# Side-chain changes in a minibinder against ribosomal protein bL21

The surface covered by this binder is formed by several beta strands and a connecting loop of large ribosomal subunit protein bL21 from Alphaproteobacteria. The binder is a helical protein of 75 residues. Nothing was tested at the bench: all structures and binding outcomes here are computed predictions.

Target sequence: MFAVIKTGGKQYRVAANDVITIAKLEGEAGTAVTFGEVLLYADGEGATQVGAPTVSGISVAGEIVAQKRGPKIIAFKKRRRQNSRRKRGHRQDFTVVRVTGISAA

Starting binder sequence: HHHHHLSPAEKLDTAAIFVEIIGEKDPKAGRRLMEIIEDDKGYSDEQKIRMIKRTIKTLPRNVRKIGAAIWDILQ

The predicted pose of the binder on its target:
Amino acid sequence: MFAVIKTGGKQYRVAANDVITIAKLEGEAGTAVTFGEVLLYADGEGATQVGAPTVSGISVAGEIVAQKRGPKIIAFKKRRRQNSRRKRGHRQDFTVVRVTGISAA
Amino acid sequence: HHHHHLSPAEKLDTAAIFVEIIGEKDPKAGRRLMEIIEDDKGYSDEQKIRMIKRTIKTLPRNVRKIGAAIWDILQ
Repeated sequence: MFAVIKTGGKQYRVAANDVITIAKLEGEAGTAVTFGEVLLYADGEGATQVGAPTVSGISVAGEIVAQKRGPKIIAFKKRRRQNSRRKRGHRQDFTVVRVTGISAA
Repeated sequence: HHHHHLSPAEKLDTAAIFVEIIGEKDPKAGRRLMEIIEDDKGYSDEQKIRMIKRTIKTLPRNVRKIGAAIWDILQ
């Protein structure tokens, strides 16, 4: 069972108990969050709901674990994928969230 | 201006999430799409987007709605 959520202009595939690093949300560690923009929900039994643009009746619950700032130190680990340049010499704020559940109506 | 904010590379990264999901339901379709995304033979990101759009039009019924979500991302 998993969902694809949209938050902060980016999309994430999530399941219960996942720890994800996402674009900054306001709140301190322990703050409960809810993600209402669900683009896709899969129940793990073959059924998949795809949003147009969002799936109604599905929400994703999480809890903030930490607030982070991205490193400003250029990493020497290069990936052969797109976007490796964007990880060099830039800094952005992130929030670490633990997904606590996916509620399906 | 909604889609002006995503670069072609960002569009492909996002599309890859949905392509993996396609592959779980239809491995052949998923592999075909992922091969386009991950190709390193010199296709530009814009060329890859056009190739993915063409492939989406031929998706089997069981994954067609997921293909439509990819199409929206790539606009």

Each candidate was made from the current lead, the best design up to that point, and compared with it. Substitutions always refer to the binder. The first lead was the starting design, which could not be placed on the target with confidence.

Candidate 1. Ile17Tyr + Lys65Met scored below the starting design. It put a larger, aromatic side chain in helix 1 and removed a positive charge from helix 4. Neither design had a reliable position on the target, so contacts could not explain the drop.

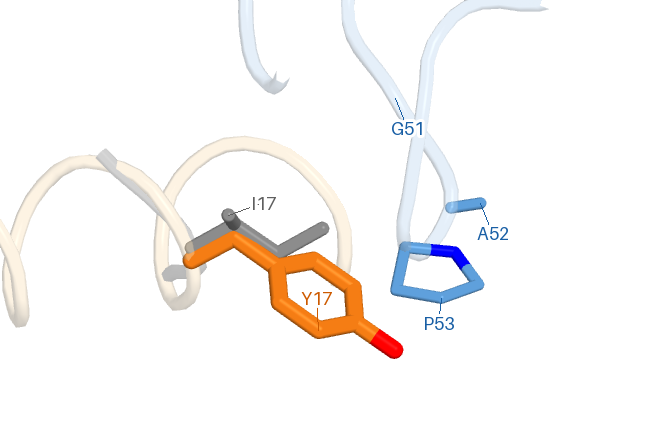
Ile17Tyr near target Gly51, Ala52 and Pro53, with the old binder laid onto the new pose, the old side chain gray, the new one orange and target residues blue. Dashes in these pictures mark polar contacts in a single prediction; a bond that most other predictions lack is treated as absent in the text.

Candidate 2. With Asp13Gln + Glu24Lys, computed binding went down. Helix 1 lost two acidic side chains and gained a basic one. The binder's placement remained uncertain, leaving the cause unclear, and the starting design stayed in the lead.

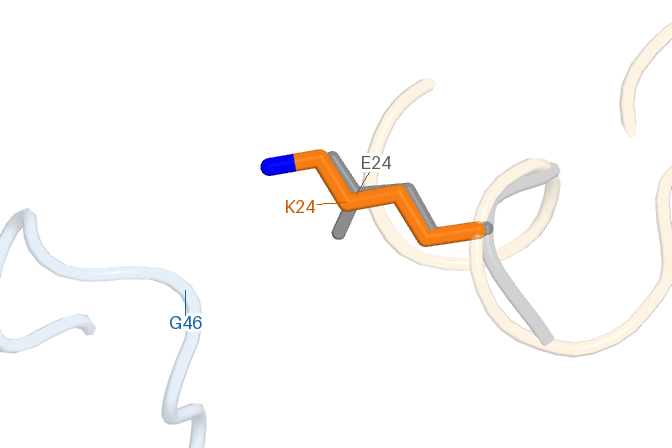
Glu24Lys near target Gly46, with the old binder laid onto the new pose.

Candidate 3. His3Tyr was expected to give a stronger binder. The complex could now be modelled with confidence, and Tyr3, in the binder's N-terminal loop, brushed target Gln11 and Leu39. Its larger ring may have helped settle the loop, though such light contact explained little. This candidate became the current lead, carrying Tyr3 forward.

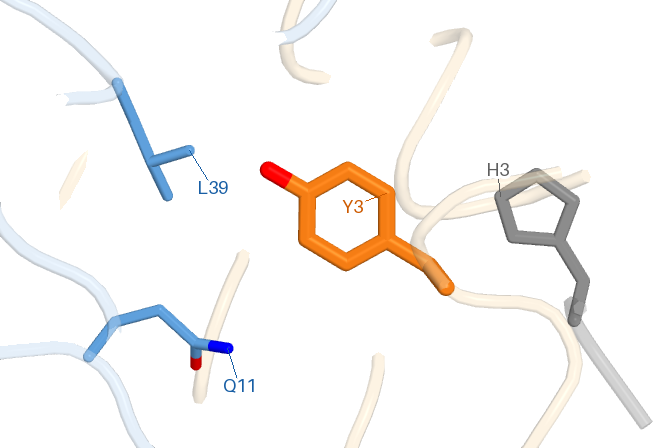
His3Tyr beside target Gln11 and Leu39, with the old binder laid onto the new pose.

Candidate 4. Ile66Val + Ala69Gln was far inferior by the score. In helix 4 of the lead, Ile66 had grazed target Leu40 and Val50, and Ala69 had just reached Val50. The candidate had no dependable placement. Trimming one nonpolar side chain and adding a longer polar one may have suited this hydrophobic patch poorly, but the effects could not be separated.

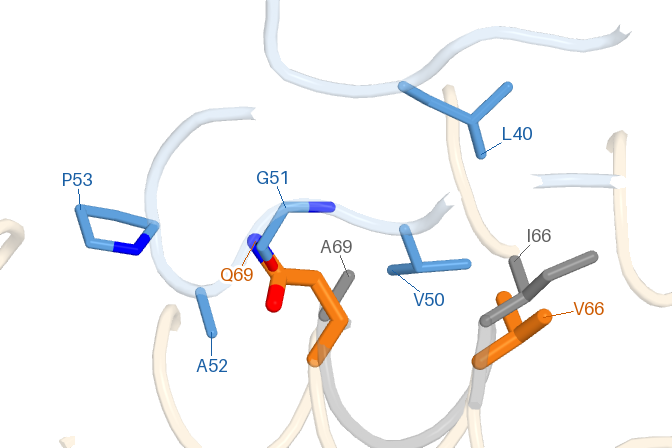
Ile66Val + Ala69Gln near target Leu40, Val50 and Pro53.

Candidate 5. His4Asp + Phe18Trp sent computed binding sharply up. In helix 1, Phe18 had rested against target Val4, Leu39 and Leu40. Trp18 kept those contacts and also packed against Gln11 and hydrogen-bonded to it. Tryptophan offers a broad nonpolar face with an NH donor, a good match for a hydrophobic patch with a polar rim. Loop position 4 made no lasting contact before or after, so Trp18 was the likelier contributor, although it was not tested alone. The surroundings shifted too: binder Tyr3 now lay against target Lys6 and hydrogen-bonded to Gln11, while binder His5 bonded to the backbone of target Gly9. In exchange, the binder gave up the packing of His2 on Pro53, the packing of Ile17 on Gln11 and the hydrogen bond from Thr14 to Gln11. Both substitutions passed into the current lead.

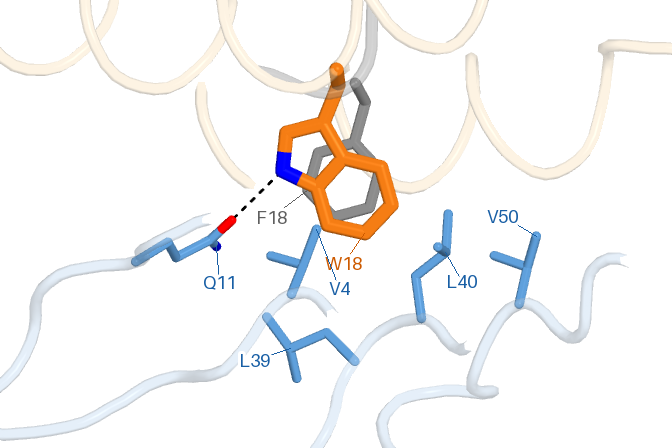
Phe18Trp among target Val4, Gln11, Leu39, Leu40 and Val50.

Candidate 6. Lys65Trp was expected to hurt greatly. Lys65, in helix 4, had leaned on target Val50, as the hydrocarbon part of a lysine can. With tryptophan there, the binder could no longer be placed reliably, suggesting that a bulky, rigid ring did not fit where a flexible chain had.

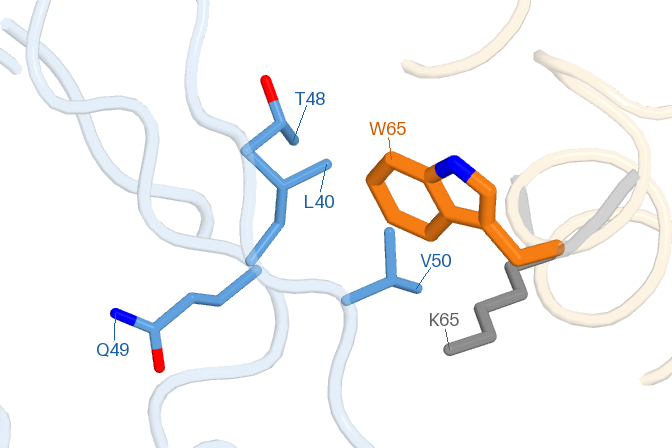
Lys65Trp laid onto the earlier pose, near target Leu40, Thr48, Gln49 and Val50.

Candidate 7. Trp18Asn + Glu24Ile scored far below the current lead. No trustworthy complex emerged. Asparagine is probably too small and polar to cover target Val4, Leu39 and Leu40, and isoleucine cannot form the salt bridge that Glu24, further along helix 1, had made with target Arg13. Either loss could have contributed.

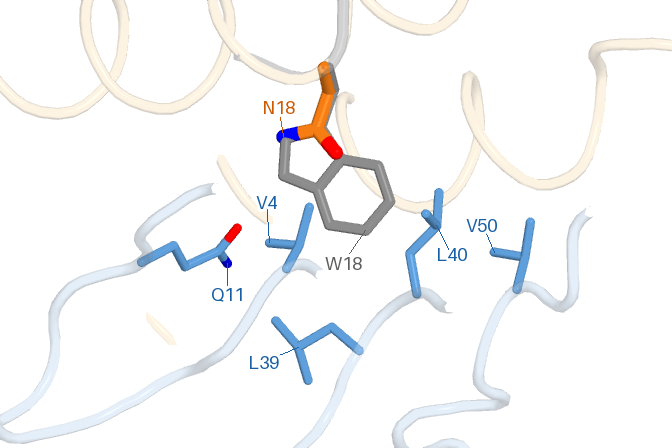
Trp18Asn laid onto the earlier pose, facing target Val4, Gln11, Leu39 and Leu40.

Candidate 8. His5Thr + Glu10Ile was expected to be a weaker binder. In the loop, Thr5 lost the packing and backbone hydrogen bond that histidine had made with target Gly9. In helix 1, Ile10 lost the salt bridge to target Lys10. Binder Tyr3 also let go of Lys6 and Gln11, suggesting that the loop's contacts depended on their neighbours.

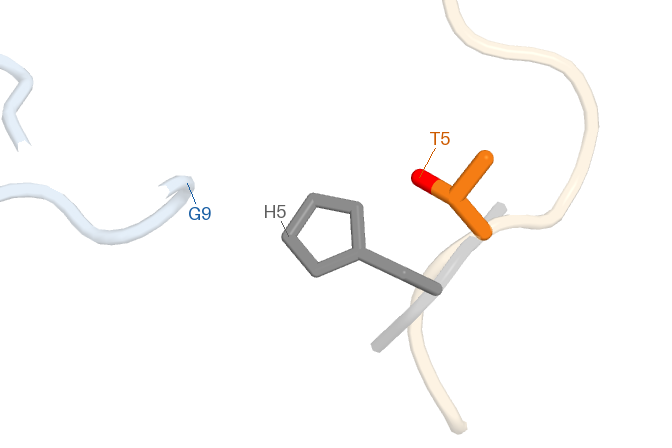
His5Thr beside target Gly9.

Candidate 9. For Ile17Asp + Trp18Tyr, computed binding fell steeply. Ile17 had lightly touched target Val4, Gln11, Tyr12 and Arg13, whereas the candidate's position was unresolved. Aspartate may have brought a charge too near nonpolar surface, and tyrosine, although aromatic, may have lacked the area and hydrogen-bond geometry of tryptophan.

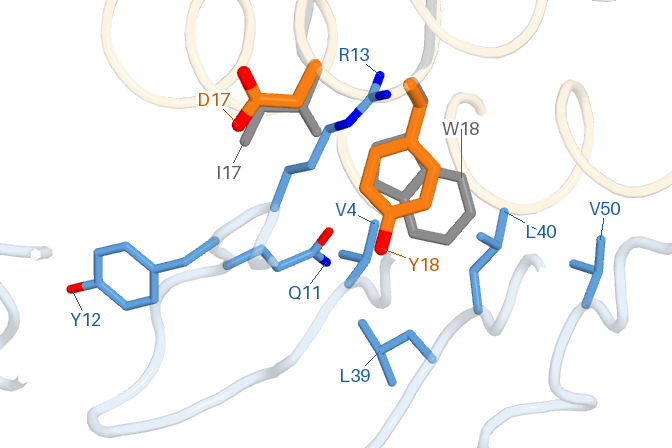
Ile17Asp + Trp18Tyr laid onto the earlier pose, near target Val4, Gln11, Tyr12, Arg13, Leu39 and Leu40.

Candidate 10. Thr14Tyr + Ile66Val was markedly inferior by the score. Thr14, in helix 1, had sat against target Gln11, where a tyrosine may have been too large. However, this candidate shared Ile66Val with candidate 4, and both lost a reliable placement, so shortening the side chain near target Leu40 and Val50 was also a possible cause.

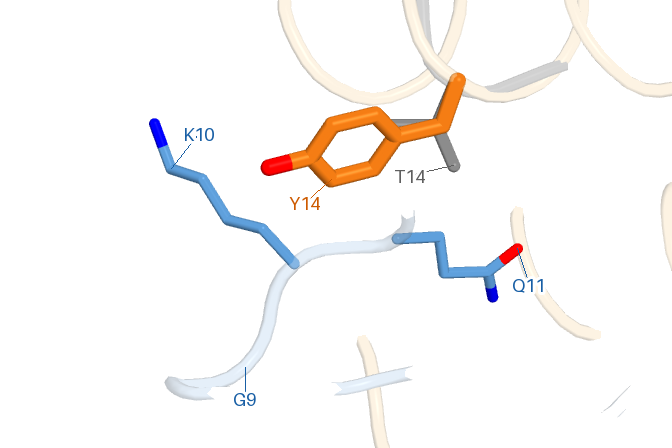
Thr14Tyr laid onto the earlier pose, beside target Gly9, Lys10 and Gln11.

Candidate 11. Ile21His + Glu24Asp was expected to be a much weaker binder. Ile21, in helix 1, had nestled against target Phe2 and Leu40, nonpolar partners less suited to histidine. Aspartate kept the charge at position 24 but may have been too short to reach target Arg13. The modelled complex was too uncertain to check either idea.

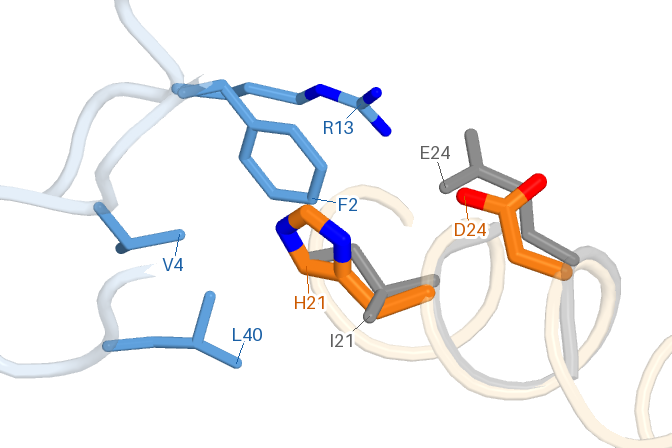
Ile21His + Glu24Asp laid onto the earlier pose, near target Phe2, Val4, Arg13 and Leu40.

Candidate 12. Leu6Ser + Glu24Phe scored far below the current lead. The small, polar Ser6 in the loop lost leucine's packing against target Lys10. Phe24 traded the Arg13 salt bridge for contact with target Phe2, and binder Glu20 took over the pairing with Arg13. Meanwhile Tyr3 lost its hold on Gln11, and His5 its hydrogen bond to Gly9. The new contacts apparently did not make up for those lost.

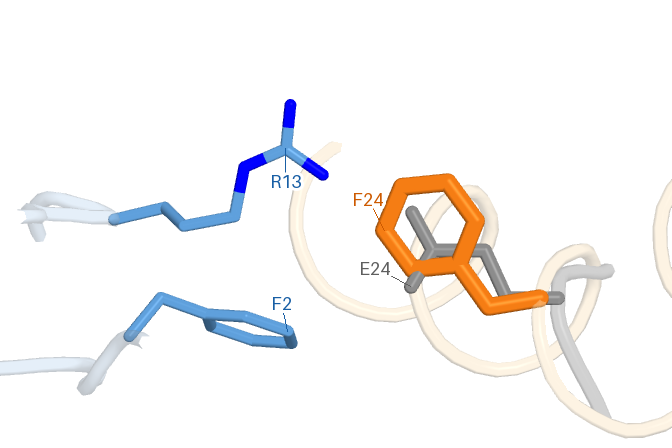
Glu24Phe near target Phe2 and Arg13.

Candidate 13. On its own, Glu10Ile was expected to hurt. The salt bridge to target Lys10 disappeared, isoleucine found no lasting contact in its place, and binder Tyr3 no longer packed against Gln11. This supported a role for the charge pair and suggested that Glu10Ile could account for much of the drop in candidate 8.

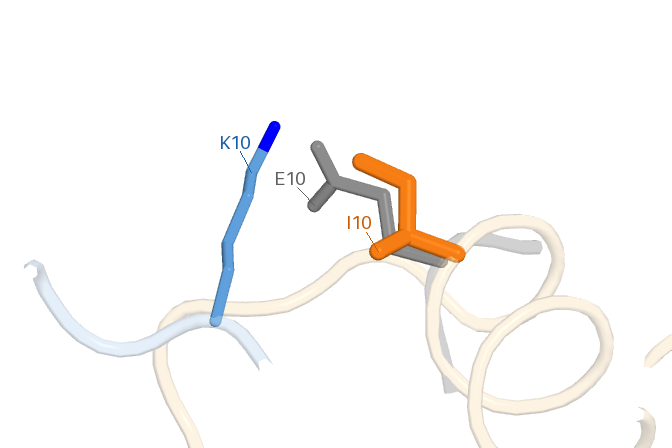
Glu10Ile beside target Lys10.

Candidate 14. Ile52Leu left computed binding essentially unchanged. Neither side chain at this helix 3 position kept in contact with the target, so a swap between similar nonpolar residues presumably had little to disturb. It was not carried forward.

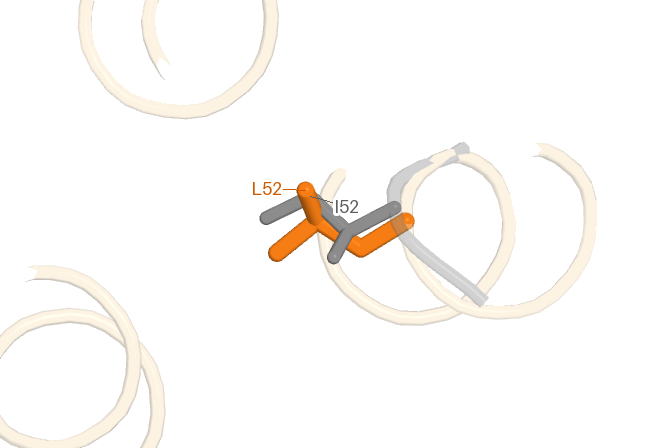
Ile52Leu, with no target residue close enough to be drawn.

Candidate 15. With His5Gln + Lys25Asn, computed binding went far down. Gln5 failed to keep histidine's contacts with target Gly9. Lys25, in helix 1, had packed against target Thr48 and hydrogen-bonded to it, but the shorter asparagine only skimmed it. Binder Tyr3 and Trp18 also lost their packing on Gln11. Both new side chains can form hydrogen bonds, so shape and reach probably mattered as well as polarity.

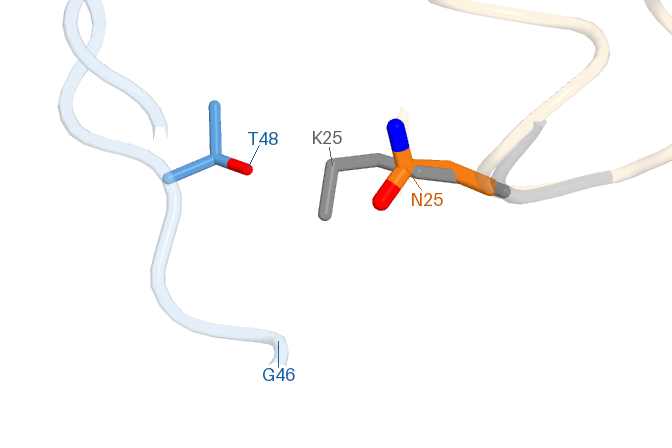
Lys25Asn near target Gly46 and Thr48.

Candidate 16. Tyr3His + Glu24Ser was inferior to the current lead by the score. The restored histidine lost tyrosine's contacts with target Lys6 and Gln11, and the short, neutral serine gave up the Arg13 salt bridge. Binder His5 also left Gly9, and Trp18 stopped packing against Gln11. This agreed with the predicted benefit of Tyr3 in candidate 3, though Ser24 may have shared the responsibility.

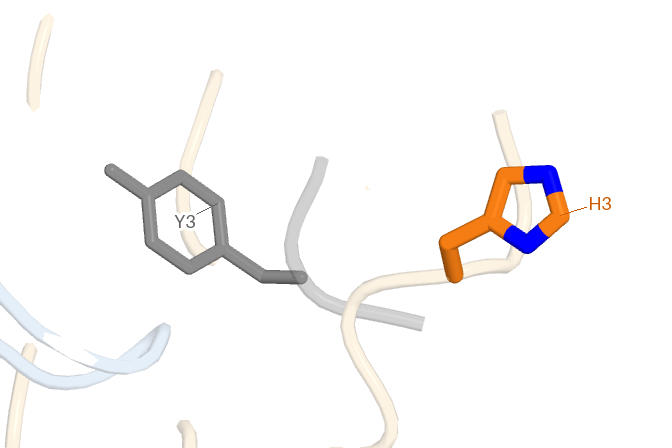
Tyr3His, with the old binder laid onto the new pose and no target residue close enough to be drawn.

The best design overall was candidate 5, carrying His3Tyr + His4Asp + Phe18Trp. It scored far above the starting design, and its interface was predicted with confidence.

Final binder sequence: HHYDHLSPAEKLDTAAIWVEIIGEKDPKAGRRLMEIIEDDKGYSDEQKIRMIKRTIKTLPRNVRKIGAAIWDILQ

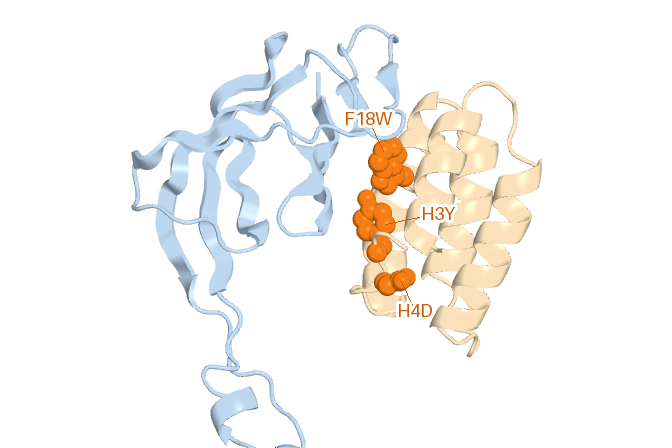
The whole final complex, with the target pale blue, the binder pale orange and the side chains that differ from the start as orange spheres.

The predictions favored a binder that covered the target's hydrophobic strand surface and met the polar residues around it. At the centre, this meant tryptophan at binder position 18, spanning target Val4, Leu39 and Leu40 while hydrogen-bonding to Gln11, and a nonpolar Ile21 against Phe2 and Leu40. On either side, glutamates at binder positions 10 and 24 paired with target Lys10 and Arg13, and the long Lys25 reached Thr48. In the binder's loop, Tyr3 engaged Lys6 and Gln11, His5 held the Gly9 backbone, and Leu6 lay against Lys10. Binder Thr14 and Ile73 added packing on Gln11, and Lys65 on Val50.

Single substitutions directly supported Tyr3, Glu10 and Lys65; the other preferences were inferred from paired changes or from contacts alone. The predictions disfavored candidates that made the hydrophobic centre smaller or more polar, removed or shortened the flanking acids, stripped the loop of its contacts, trimmed Ile66, or placed bulky rings at positions 14 and 65.